The target, a bacterial bAvd-like domain-containing protein: MSSGSIPTVYVQWETFLHWLLDRTEGFPKRLRFTLTSRIDNRALDVFERLVEARYSRDKINLLSAINRDLEILRLLLRIAHDRRALDHRAFDHATVQIDTTGRMIGGWLRQQRQRSNTR

The starting binder, a nanobody: DVQLQASGGGSVQAGGSLRLSCVASQNLSSFYAIGWYRQVPGSQRERVALIRKGRIFYAGSVEGRFTISRDNAKNSIYLQMNNLKPEDSAVYYCRAFRGGFYWGQGTQVTVSS

The site lies on the target's helices, where nonpolar L17, L21, L44, F47 and V51 mix with polar residues, many of them acidic. The nanobody meets it with all three CDR loops and with framework residues such as Y37 and R47. Numbering runs sequentially along each chain, and every mutation is in the binder. All structures and effects on binding described here come from computation, not from laboratory tests.

Can I order F97S+G100S without worrying about losing binding? No, predicted binding falls sharply. In CDR3, F97 rests against target F47 and V51, while G100 has no lasting contact. The mutant cannot be placed reliably. Serine probably covers that nonpolar patch poorly, though losing glycine's flexibility may also matter.

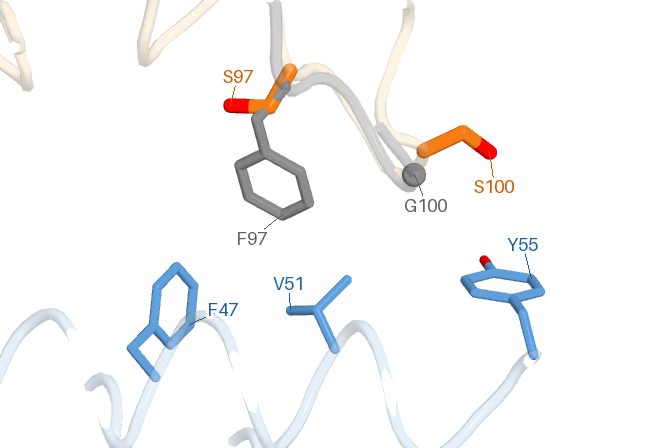
F97S+G100S is laid onto the earlier pose near target F47, V51 and Y55, with old side chains gray, new ones orange and target residues blue. Here and below, any dashes link polar atoms that lie close in one sampled model; some don't hold up in repeat predictions, and the text doesn't count them.

Assume R55Y+Y58L were introduced into the starting design. Is binding predicted to drop? Yes, plainly. In CDR2, R55 forms a salt bridge with target D40, lies against L21, and hydrogen bonds to T24 and the L21 backbone. Binder Y58 reaches target N41 through its own backbone. Tyrosine cannot make the salt bridge, but the mutant's pose is uncertain and either mutation could be responsible.

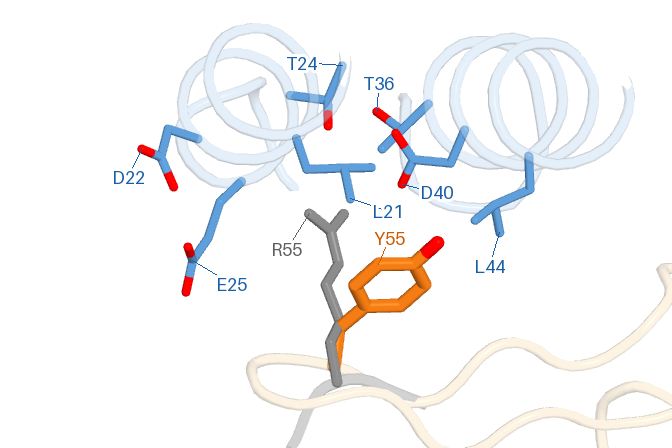
R55Y is laid onto the earlier pose near target L21, T24 and D40.

Is it true that F57M+G99L would leave binding unaffected? No, a large drop is predicted. The ring of binder F57 touches target L21, D40 and L44, while G99 only grazes R54 and Y55. No dependable pose emerges. Flexible methionine may replace the ring poorly, or leucine may crowd CDR3.

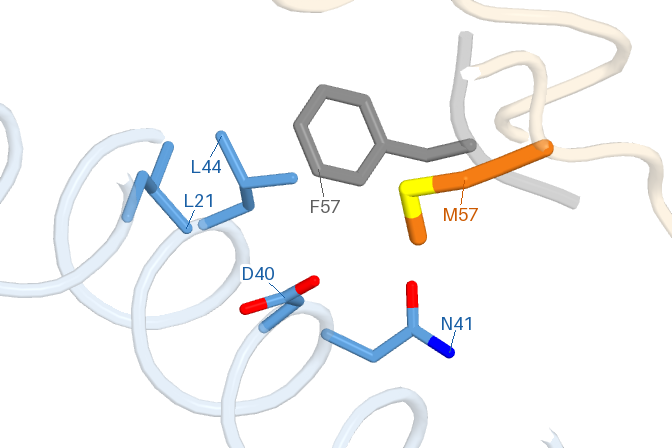
F57M is shown with target L21, D40, N41 and L44.

Can I order L28I and expect to keep binding? No, it is predicted to weaken greatly, and the pose becomes unclear. L28, in CDR1, has no steady hold on the target, so contacts do not explain this result.

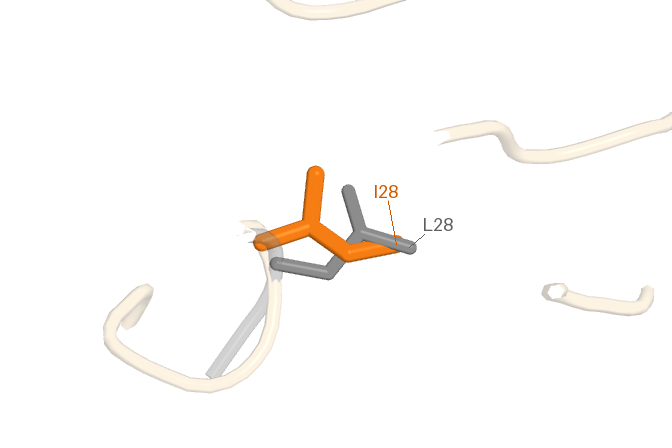
L28I is laid onto the earlier pose, with no target residue near enough to draw.

Assume F97W were introduced. Is binding predicted to drop? Yes, it is predicted to be weaker, with no trustworthy pose. Tryptophan keeps an aromatic surface for target F47 and V51, but its double ring may be too bulky for the space that phenylalanine fills.

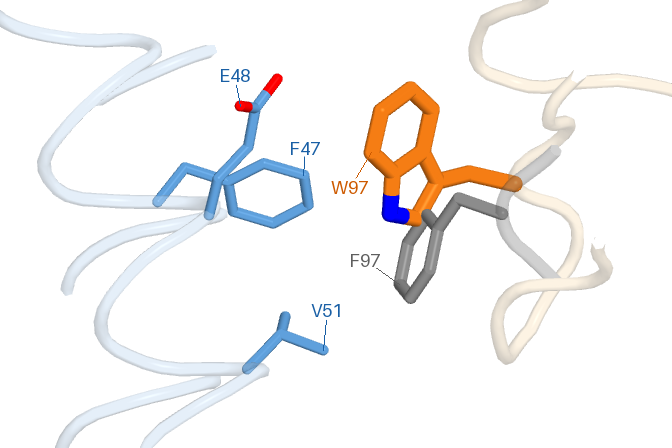
F97W is shown with target F47, E48 and V51.

Is it true that R55K+F97T would leave binding unaffected? No, modelled binding drops steeply, and the binder's placement is unresolved. Lysine keeps the charge facing target D40 but offers fewer hydrogen bonds, and threonine has little surface for F47 and V51. Their effects cannot be separated here.

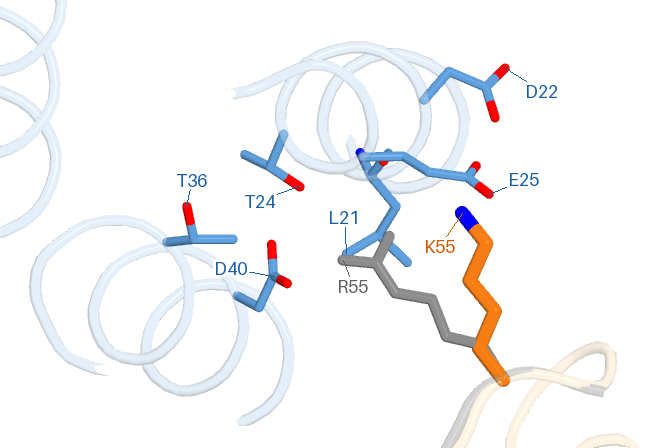
R55K is laid onto the earlier pose near target L21, T24 and D40.

Can I order R55L+G100F without risking binding? No, a large loss is expected, without a settled pose. Leucine could still touch target L21 but cannot supply arginine's polar bonds, while phenylalanine adds bulk at a CDR3 position with no regular contact. Either could hurt, and the starting design remains the best design so far.

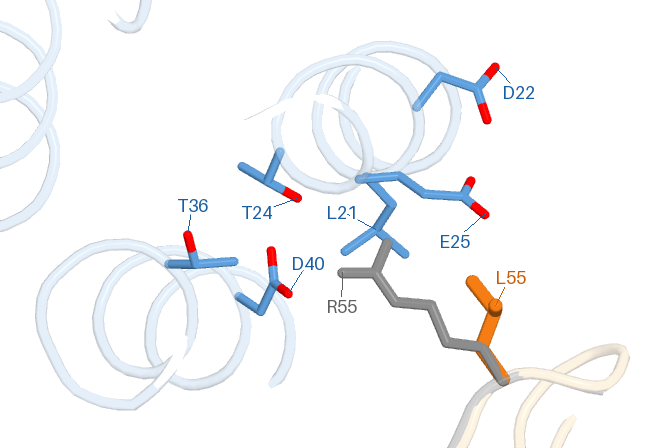
R55L is laid onto the earlier pose near target L21, T24 and D40.

Assume Y32I+F97L were introduced. Is binding predicted to drop? No, it is predicted to rise, and both mutations are carried forward. In CDR1, I32 gives up the tyrosine's hydrogen bond and packing with target E14. Binder L97 touches target F47 but misses V51.

The gains appear elsewhere: binder K53 forms a salt bridge with target E14, binder R55 switches from target D40 to E25, and binder R47 packs against target E48. The smaller side chains may let the loops settle differently, but neither can be credited alone.

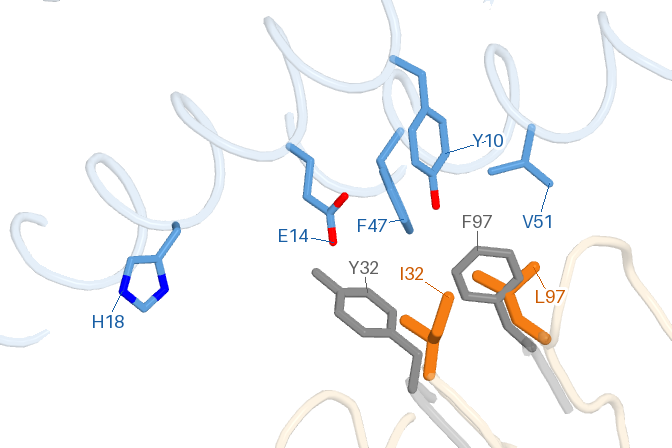
Y32I+F97L is shown with target Y10, E14, H18, F47 and V51.

Is it true that I32Y would leave this design's binding unaffected? No, predicted binding falls a long way. Although I32 has no persistent contact, restoring tyrosine while keeping L97 leaves no reliable pose. In this setting, the benefit of L97, if any, seems to depend on I32.

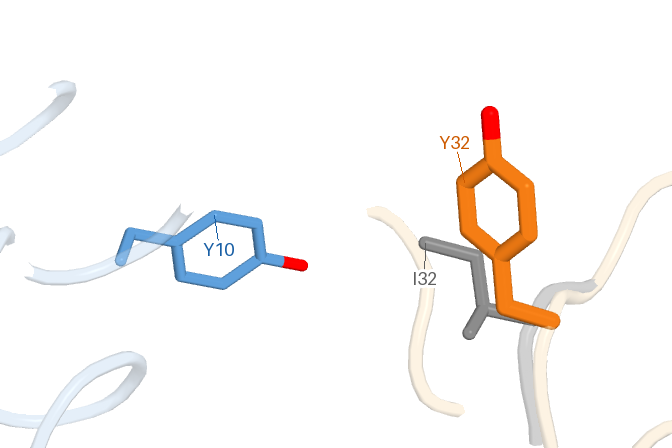
I32Y is laid onto the earlier pose near target Y10.

Can I order R55K without worrying about losing binding? No, binding is expected to fall sharply, and the pose is in doubt. In the best design so far, R55 pairs with target E25 while packing on L21 and bonding to its backbone. Charge alone appears insufficient: arginine's reach and its several hydrogen bond donors probably matter.

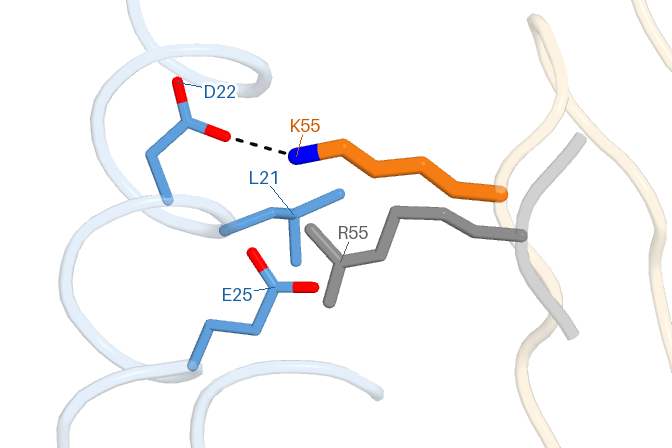
R55K is shown with target L21, D22 and E25.

Assume R52F were introduced. Is binding predicted to drop? No, it is predicted to improve, and F52 joins I32 and L97 in the best design so far. This CDR2 position trades a salt bridge with target E14 for packing against L17, L21, L44 and F47. Burying that nonpolar cluster under one ring apparently outweighs both the salt bridge and the contacts with target L21 that binder R55 loses.

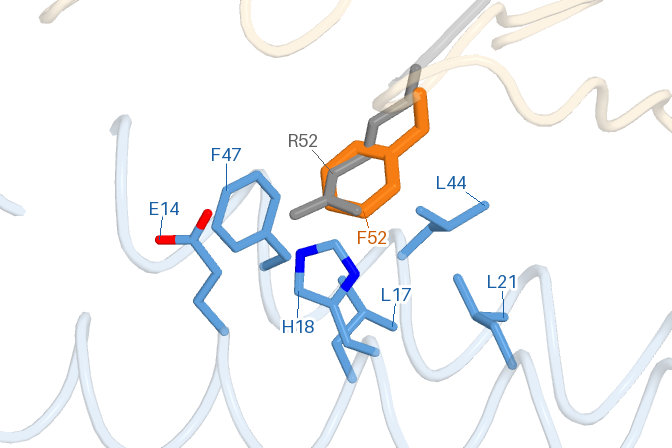
R52F is shown with target E14, L17, L21, L44 and F47.

Is it true that F52I would leave binding unaffected? No, a steep decline is predicted. Isoleucine reaches only target L21, and the pose shifts. Binder F57 loses target L21 and L44, and binder R47 loses its bond to the target's N41 backbone. Being nonpolar seems insufficient without the breadth of a ring.

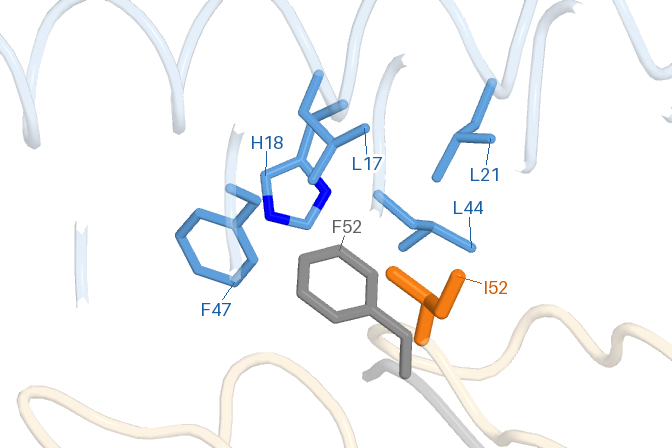
F52I is shown with target L17, L21, L44 and F47.

Can I order Y58W+R95H and expect to keep binding? No, it is predicted to be much weaker, with no clear pose. Binder R95, in CDR3, forms a salt bridge with target E48 that a shorter, mostly neutral histidine is unlikely to keep. Binder Y58 bonds to target N41 through its backbone, which tryptophan could still do, but the added bulk may share the blame.

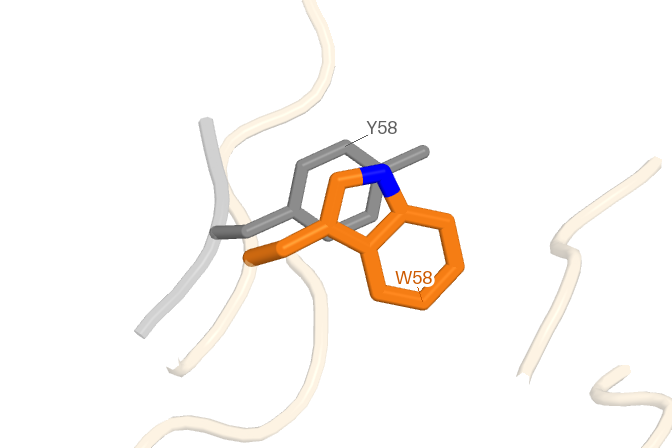
Y58W is shown with no target residue near enough to draw.

Assume F52I+I56Y were introduced. Is binding predicted to drop? Yes, by a wide margin. I52 now touches only target H18, and position 56 makes no steady contact with either side chain. Binder R47 loses a hydrogen bond to target N41, and binder F57 leaves target L21. F52I alone already fares badly, and Y56 does not rescue it.

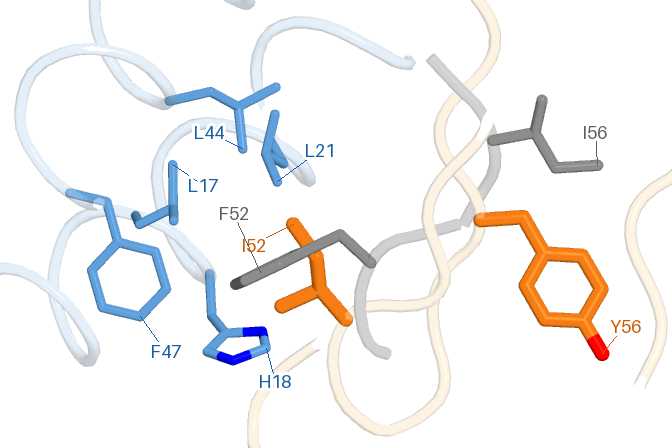
F52I+I56Y is shown with target L17, H18, L21, L44 and F47.

Is it true that L28I would leave binding unaffected in the design carrying I32, F52 and L97? Yes, predicted binding is essentially level, and the mutation is not kept. Position 28 still has no lasting contact, although binder R55 regains target L21. The same mutation is costly in the starting design, so its effect appears to depend on the surrounding sequence.

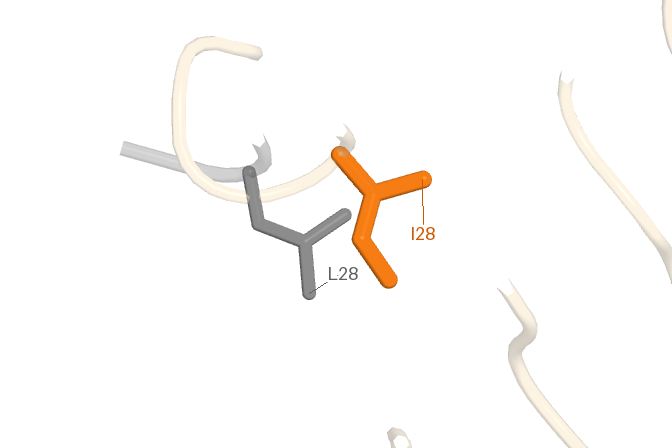
L28I is shown with no target residue near enough to draw.

Can I order F52Q without risking binding? No, a large loss is predicted. Glutamine hydrogen bonds to target E14 and H18 but abandons the nonpolar cluster, and binder R47 loses its bond to the target's N41 backbone. As with arginine, polar bonds from here seem worth less than the ring's packing.

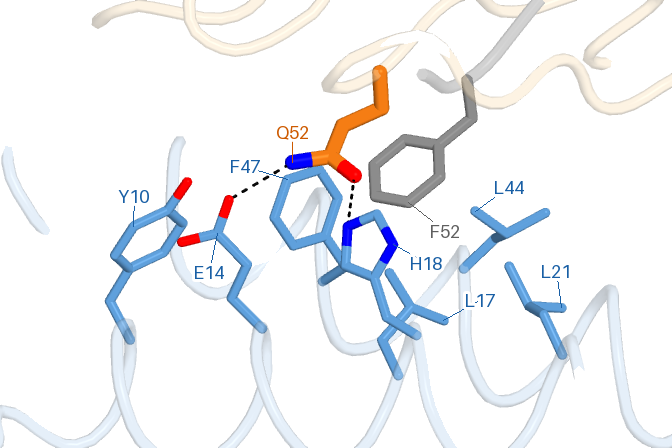
F52Q is shown with target E14, L17, H18, L21, L44 and F47.

Assume L50V+L97F were introduced. Is binding predicted to drop? Yes, plainly. In CDR2, the shorter V50 loses leucine's contact with target L44. Binder L97 by now touches both target F47 and V51, and F97 does the same. The lost packing at position 50 is the likelier cause, though it is not tested alone.

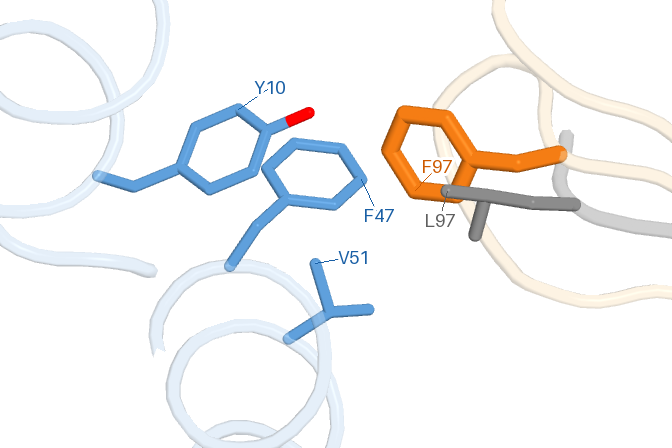
L97F is shown with target Y10, F47 and V51.

Is it true that I32Y+L97F would leave binding unaffected? No, binding is predicted to rise, and both mutations are kept. Where I32 only brushes target F47, Y32 packs against F47 and E14 and hydrogen bonds to E14 and H18. Binder F97 keeps target F47 and V51. Binder R55 recovers target L21, while binder K53 loses its salt bridge with target E14. Tyrosine fares badly alongside R52 and L97, so its value probably depends on having phenylalanine at 52, 97 or both.

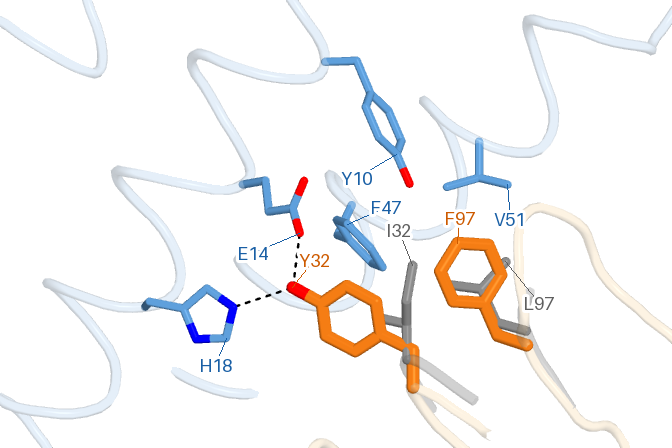
I32Y+L97F is shown with target Y10, E14, H18, F47 and V51.

This mutant is the best design overall: DVQLQASGGGSVQAGGSLRLSCVASQNLSSFYAIGWYRQVPGSQRERVALIFKGRIFYAGSVEGRFTISRDNAKNSIYLQMNNLKPEDSAVYYCRAFRGGFYWGQGTQVTVSS

With positions 32 and 97 restored, it differs from the start only by R52F. Its modelled interface is confident, and its predicted binding is far better than the start's.

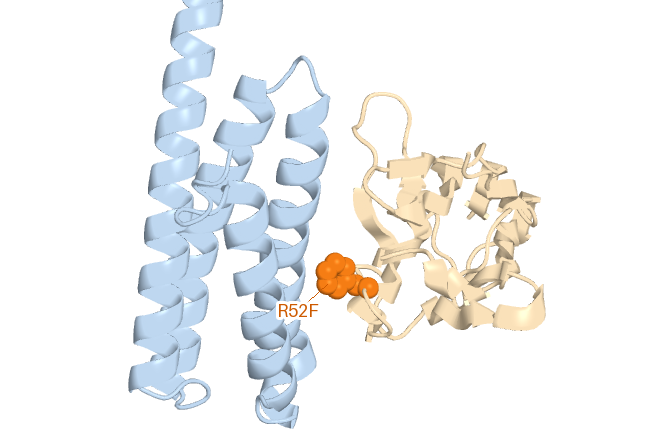
The final complex has the target in pale blue, the binder in pale orange and the side chain that differs from the start as orange spheres.

For this target, the predictions favor a nonpolar center led by phenylalanine at binder position 52, spanning target L17, H18, L21, L44 and F47. Around it, binder L50 and F57 cover target L44, binder F97 covers target F47 and V51, and binder F101 covers target E48 and V51. With F52 and F97 present, they favor tyrosine at 32, which both packs and bonds to target E14 and H18.

At the acidic edges they favor arginine, with binder R55 facing target D22 and E25. Binder R47 pairs with target D45 and E48, and binder R95 and Y37 also hold E48, though none of these three is tested alone.

The predictions argue against isoleucine or polar side chains at 52, lysine at 55 and tryptophan at 97. Less firmly, since these come paired with other mutations, they discourage small polar residues at 97, valine at 50, methionine at 57, histidine at 95 and larger residues in place of the CDR3 glycines at 99 and 100. They also favor judging positions 32, 52 and 97 together, because all three reach target F47.